Client: The target is a DUF3768 domain-containing protein from Alphaproteobacteria. Its site mixes aromatic rings with charged groups, so a binder must cover greasy surface without stranding charges.

Target: MAEEHSVSQEQAGNDPEVIVRQVAAANDAIRAAIIRGGHPVHQGRVLCTRGVAEEGLDFVTRAQIAVAAFAEFTEDNDPYGDHTFGAVTIAGKVVWWKIDIFDADYAYGAEDPLDDAQTRRVLTRLFPSEY

Starting minibinder: QIEKLLFDGNIEEAAEKYKEYIKEYKDDPMAQYFAYKGVQRALKKKEEQKKFLEALEEKGLAEHYLKLSPFGKDDKDLIEL

Backbone model:
């Protein structure tokens, strides 16, 4: 594993780089779980815009598969390293996906994105023009 | 810049810089989204998030800021799929 981390348990739960990698892993896991019916621990909602839905079931399904498999993070599209944004191309159309991380009431941003009981993730697919 | 101001506790100055940034990048939704994300990363406590939102309300940007979240005022066209 590239994280050399046995010290991924530096046991310093406050190490910012370790925290970001753990957040990214949680975001990857919930994203991958959309094709498996959800994640047992990382709670949230999976949404798309009406415009994306209107492209039809085949388009939406292909987008879900591409989003679940997305791994092309760069400094340009993932400047914080938390794996919360990306773009896929389906049938010649660019589809953005994003994960927003909220508190349990979906009212404010989560105070601790690694506290699963108090954290809710929202995965949204949308066209760039709809933003 | 905005994140540093927020980390240092300068919420009003951060809100003013956020306003300047959104105005400068009004036609670049990706830049706006990443600024929003930077704020969310810097404001860990609910109290700070509320204070920042209050500062944005005074500047006429609270509604715009909330729309960058899927549960803002204008989320009527979101479908759970």
């Amino acid at each position: 594993m590239a994280e050399e981390h046995s010290v991924s348990q530096e046991q310093a739960g406050n190490d910012p780089e370790v925290i970001v990698r753990q957040v990214a892993a949680a975001n990857d896991a919930i994203r991958a779980a959309i094709i498996r019916g959800g994640h047992p621990v990382h709670q949230g909602r999976v949404l798309c815009t009406r415009g994306v839905a209107e492209e039809g079931l085949d388009f939406v399904t292909r987008a879900q598969i591409a989003v679940a498999a997305f791994a092309e993070f760069t400094e340009d599209n993932d400047p914080y390293g938390d794996h919360t944004f990306g773009a896929v191309t389906i049938a010649g159309k660019v589809v953005w996906w994003k994960i927003d991380i909220f508190d349990a009431d979906y009212a404010y941003g989560a105070e601790d994105p690694l506290d699963d009981a108090q954290t809710r993730r929202v995965l949204t697919r949308l066209f760039p023009s709809e933003y | 810049q905005i994140e540093k101001l927020l980390f240092d506790g300068n919420i009003e100055e951060a809100a003013e810089k956020y306003k300047e940034y959104i105005k400068e990048y009004k036609d670049d939704p990706m830049a706006q989204y990443f600024a929003y994300k930077g704020v969310q990363r810097a404001l860990k406590k609910k109290e700070e998030q509320k204070k920042f939102l209050e500062a944005l309300e005074e500047k006429g940007l609270a509604e715009h800021y909330l729309k960058l979240s899927p549960f803002g005022k204008d989320d009527k066209d979101l479908i759970e799929l």

Consultant: Every structure and every change in binding here is a computed prediction, unconfirmed by measurement. Each candidate is made from the best design so far, the parent, and compared with it.

Client: Which better describes K46V, in helix 4: stronger than the parent, or weaker?

Consultant: Neither; predicted binding is equivalent. Valine gives up the lysine's salt bridge to target Asp103 but rests against Tyr108 and Glu111, suggesting that the bridge is dispensable. The parent stays.

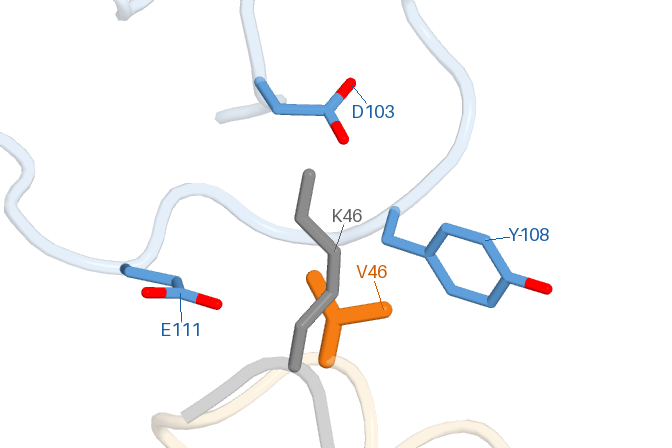
K46V, with the old side chain gray, the new one orange, and target Asp103, Tyr108 and Glu111 blue. These views use one predicted model apiece and draw its polar contacts as dashes; the description keeps to bonds found in a majority of the models.

Client: Is K50I, on the same helix, better, worse or the same?

Consultant: The same, as modelled, so it is set aside. Isoleucine lies against target Tyr108, as lysine does.

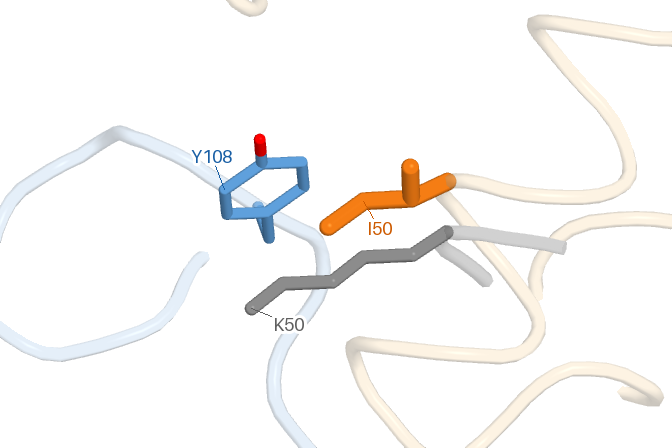
K50I beside target Tyr108.

Client: Is the K50L candidate a stronger binder?

Consultant: No, it is expected to bind about as well, and is not kept. Leucine also meets target Tyr108, so that contact apparently needs no positive charge.

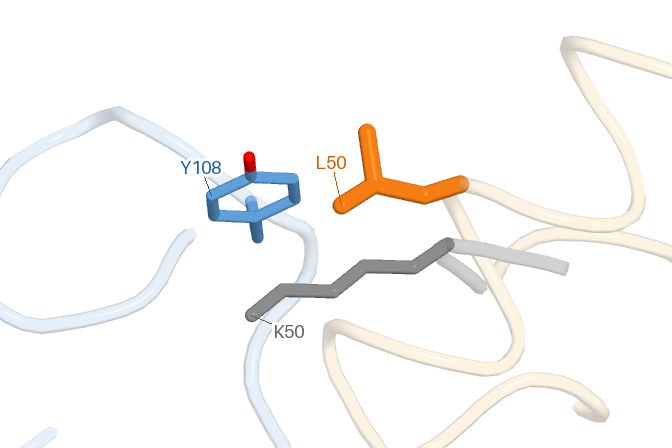
K50L beside target Tyr108.

Client: Do P70R and E80I, in the binder's long terminal loop, make it stronger or weaker?

Consultant: Neither, by prediction. Proline sits against target Asp100, Phe102 and Val122, whereas arginine only grazes Phe102. Isoleucine retains contact with target Leu47 but forfeits the glutamate's salt bridge to Arg45. Neither mutation carries forward.

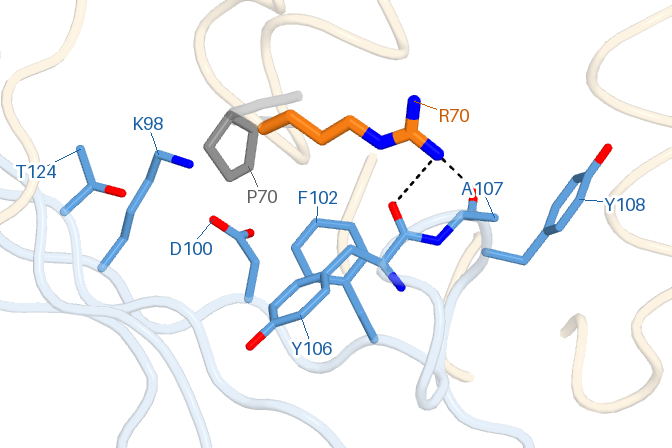
P70R near target Asp100, Phe102 and Tyr106.

Client: Is Q49F, in helix 4, together with P70E better, worse or the same?

Consultant: Worse, as computed. Phenylalanine still meets target Tyr108 but cannot make the glutamine's hydrogen bond to the Gly109 backbone. Binder Glu70 finds no lasting partner to replace the proline's packing. Either loss could be responsible.

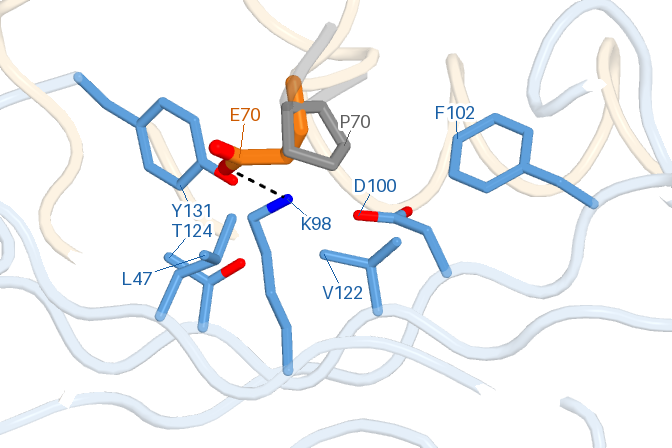
P70E near target Asp100, Phe102 and Val122.

Client: Does F34I, in helix 3, with K46I give a stronger binder?

Consultant: No, predicted binding is similar. Binder Ile34 leans on target Tyr80 instead of Asn77, Pro79 and Phe85, while Ile46 touches target Asp103 without a salt bridge. The starting design remains the parent.

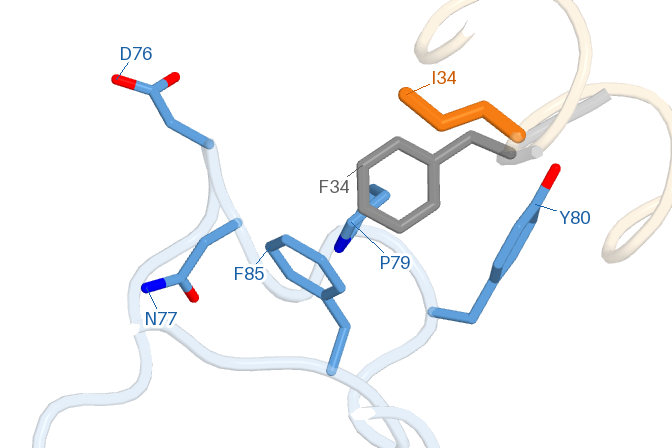
F34I among target Asn77, Pro79, Tyr80 and Phe85.

Client: Is I79L, near the binder's tip, stronger or weaker?

Consultant: Neither in the prediction, so the parent stands. Leucine loses contact with target Arg50 but preserves the main-chain hydrogen bond to Cys48, which may matter more.

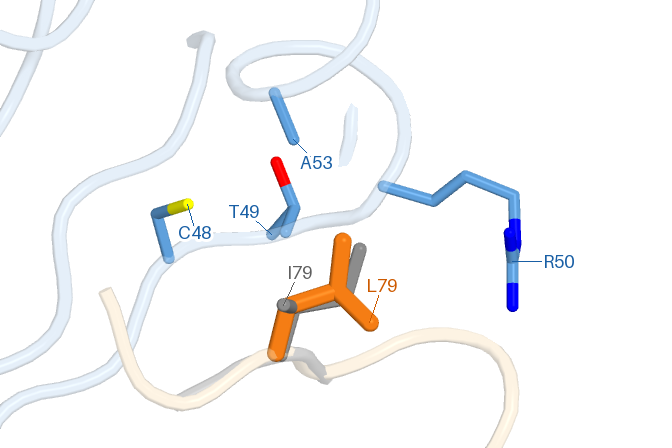
I79L beside target Cys48 and Arg50.

Client: Is M30K, in helix 3, better, worse or the same?

Consultant: Better, by prediction, and it becomes the parent. Like methionine, lysine lies against target Phe85 and Trp96, but it also touches Asn77 and forms a salt bridge with Asp76. Its hydrocarbon stem probably does the methionine's job while its amine pairs with the acid.

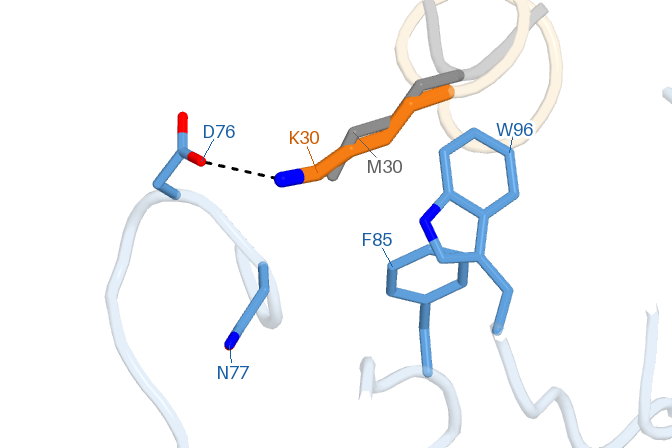
M30K among target Asp76, Asn77, Phe85 and Trp96.

Client: Is the candidate with K46L and K50Q stronger?

Consultant: No, it is predicted to be far weaker. The parent's lysines both meet target Tyr108, and binder Lys46 pairs with Asp103. This candidate cannot be placed reliably on the target, so contacts cannot explain the drop or single out either mutation.

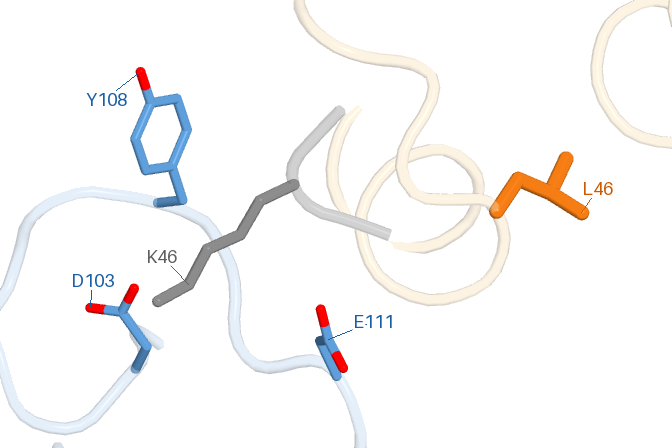
K46L, overlaid on the parent's pose, with target Asp103, Tyr108 and Glu111.

Client: Which describes S69D, in the terminal loop: stronger or weaker?

Consultant: Weaker, as modelled. Both side chains touch target Phe102, but neighbouring binder Leu68 loses a backbone hydrogen bond to Tyr131. Aspartate may sit poorly near target Asp100, another acid.

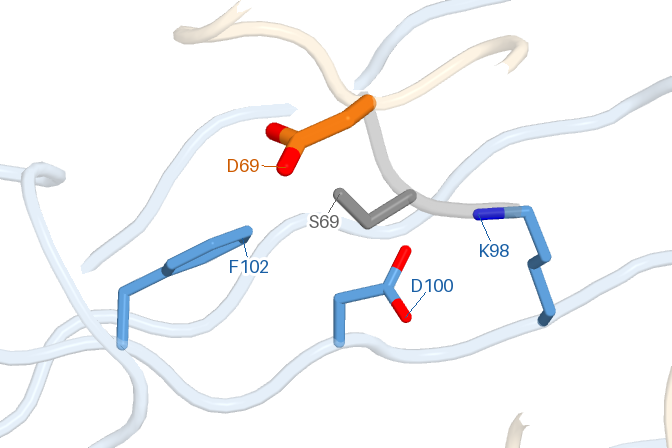
S69D near target Lys98, Asp100 and Phe102.

Client: Is E80W better, worse or the same?

Consultant: Worse, the prediction says. Glutamate pairs with target Arg45 and rests on Leu47; tryptophan holds neither. Binder Leu78, Ile79 and Leu81 also lose some packing, so the bulky ring may unsettle the tail.

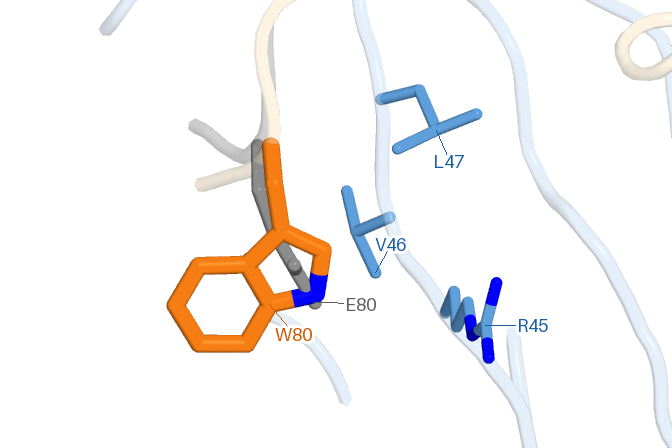
E80W beside target Arg45, Val46 and Leu47.

Client: Does L53R, in helix 4, with F71H, in the loop, bind more strongly?

Consultant: Yes, by prediction, and both mutations join the parent. Where leucine has no lasting contact, binder Arg53 reaches target Tyr108 and hydrogen-bonds to the Ala107 backbone. Binder His71 keeps the phenylalanine's contact with target Phe102 and also bonds to that backbone. Satisfying the main chain plausibly helps, though the credit cannot be divided.

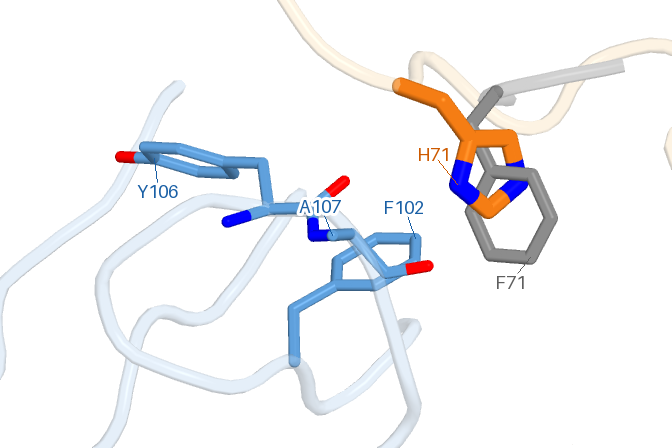
F71H with target Phe102, Tyr106 and Ala107.

Client: Is Y33W, in helix 3, combined with P70G stronger or weaker?

Consultant: Weaker, as computed. Tryptophan keeps the tyrosine's contacts with target Phe85, Lys98 and Tyr131, adding Thr84 and a hydrogen bond to Asp100. Glycine surrenders the proline's packing on target Leu47 and Val122. Binder Pro29 and Gln32 lose contacts too, perhaps because the larger ring nudges their helix, but this pair isolates neither mutation.

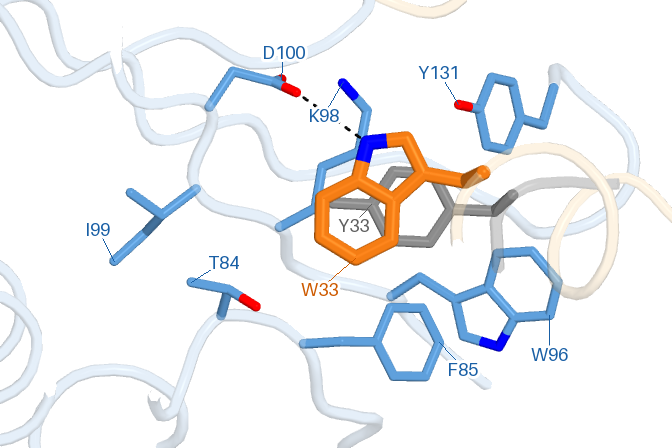
Y33W among target Phe85, Lys98, Asp100 and Tyr131.

Client: Are the loop mutations G72L and E80Q together better, worse or the same?

Consultant: Worse, by prediction. Glycine brushes target Tyr106, while leucine finds no steady partner. Glutamine stays on target Leu47 without the Arg45 salt bridge. The cost could lie in the missing charge or in reduced loop freedom.

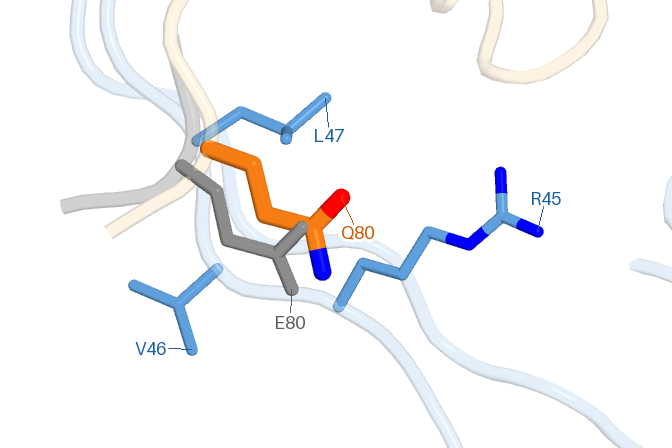
E80Q beside target Arg45, Val46 and Leu47.

Client: Is R41N, in helix 3, with D75N, in the loop, a stronger binder?

Consultant: Yes, it is predicted to be stronger, and both carry forward. Binder Asn41 meets target Tyr80 as arginine does, and Asn75 lacks even the aspartate's faint contact with target Arg45. Binder Tyr36 gains a hydrogen bond to target Asp100, but the mutated residues' own contacts don't explain the improvement.

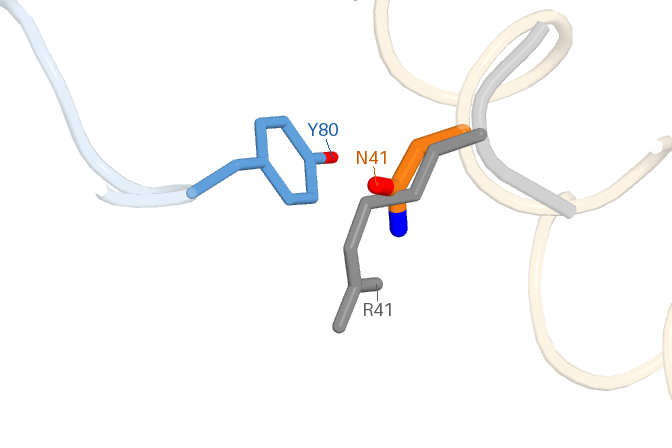
R41N beside target Tyr80.

Client: Which describes Y33V with R53Q: stronger or weaker?

Consultant: Far weaker, as modelled. Valine keeps target Tyr131 but loses Phe85 and Lys98, and glutamine loses the arginine's hold on Ala107 and Tyr108. The binder shifts, and its Lys30 parts from target Asp76. Shortening both side chains probably removes support from both helices at once.

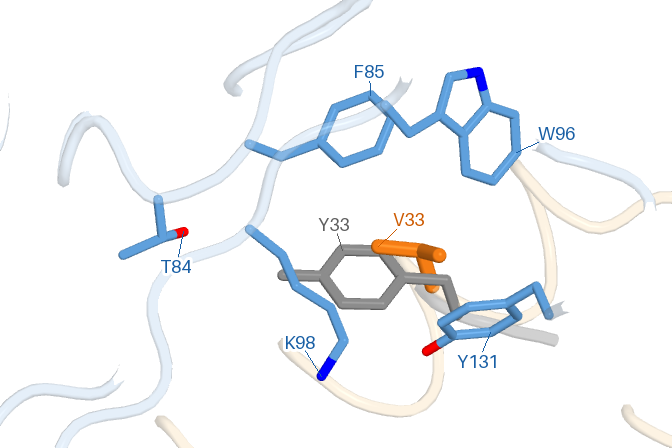
Y33V near target Phe85, Lys98 and Tyr131.

Client: Is P70G alone better, worse or the same?

Consultant: Better, by prediction, making it the parent. Glycine only skims target Leu47, Phe102 and Val122, where proline packs, while binder Leu78 gains contact with target Thr124. A freer backbone may let the loop settle. This casts suspicion on Y33W in the earlier pairing, although the parent differs.

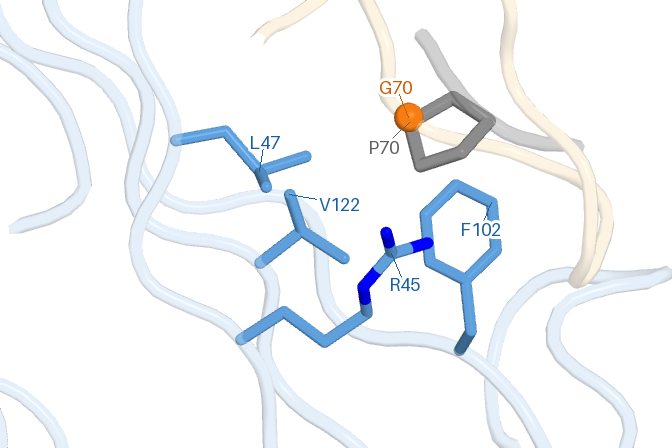
P70G near target Leu47, Phe102 and Val122.

Client: Is the S69A candidate stronger?

Consultant: No, it is expected to be weaker. Both residues lightly touch target Lys98, Asp100, Phe102 and Val122, but binder Leu78 loses Thr124. Since aspartate also fares worse here, serine's small hydroxyl may help shape the loop.

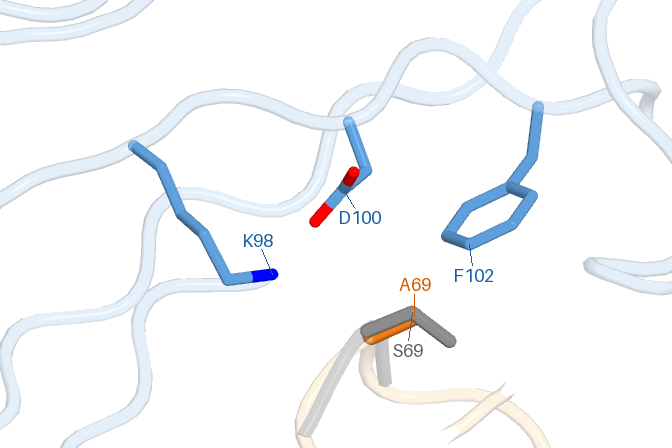
S69A near target Lys98, Asp100 and Phe102.

Client: Which design comes out best overall?

Consultant: The one carrying M30K, R41N, L53R, P70G, F71H and D75N. It is predicted to bind far better than the start, with a confidently modelled interface.

Its sequence is: QIEKLLFDGNIEEAAEKYKEYIKEYKDDPKAQYFAYKGVQNALKKKEEQKKFREALEEKGLAEHYLKLSGHGKDNKDLIEL

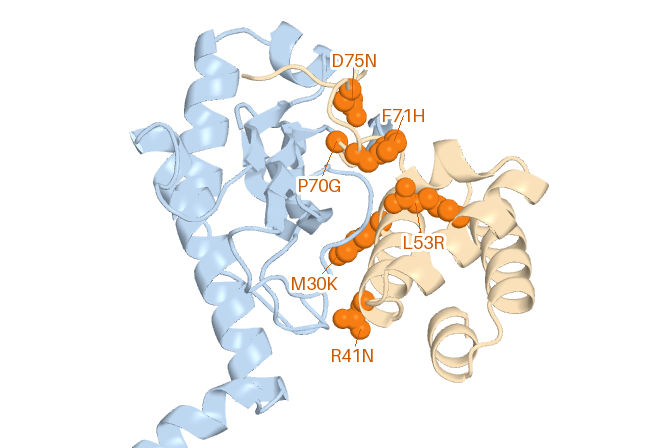
The final complex, with the target pale blue, the binder pale orange and the changed side chains as orange spheres.

Client: What does this target want from a binder?

Consultant: On binder helix 3, the predictions favor aromatic packing flanked by positive charge. Tyr33 and Phe34 cover target Phe85, while Lys30 and Lys37 pair with target Asp76 and Asp82 respectively. Of these, only Lys30 has its benefit isolated.

On helix 4, they favor covering target Tyr108 and hydrogen-bonding to the nearby backbone through long polar side chains, binder Gln49 and Arg53, though the evidence comes from paired mutations. Position 46 tolerates valine, and position 50 isoleucine or leucine, without gain.

In the binder's loop, they favor serine at 69 and flexible glycine at 70, with His71 against target Phe102. At the tip, binder Ile79 and Leu81 make main-chain bonds to target Cys48 and Val46, and Leu78 adds hydrophobic packing.

They disfavor aspartate or alanine at binder position 69, tryptophan at 80, and the pairs Q49F with P70E, Y33W with P70G, and G72L with E80Q. The largest predicted losses come from K46L with K50Q and from shortening Tyr33 and Arg53 together.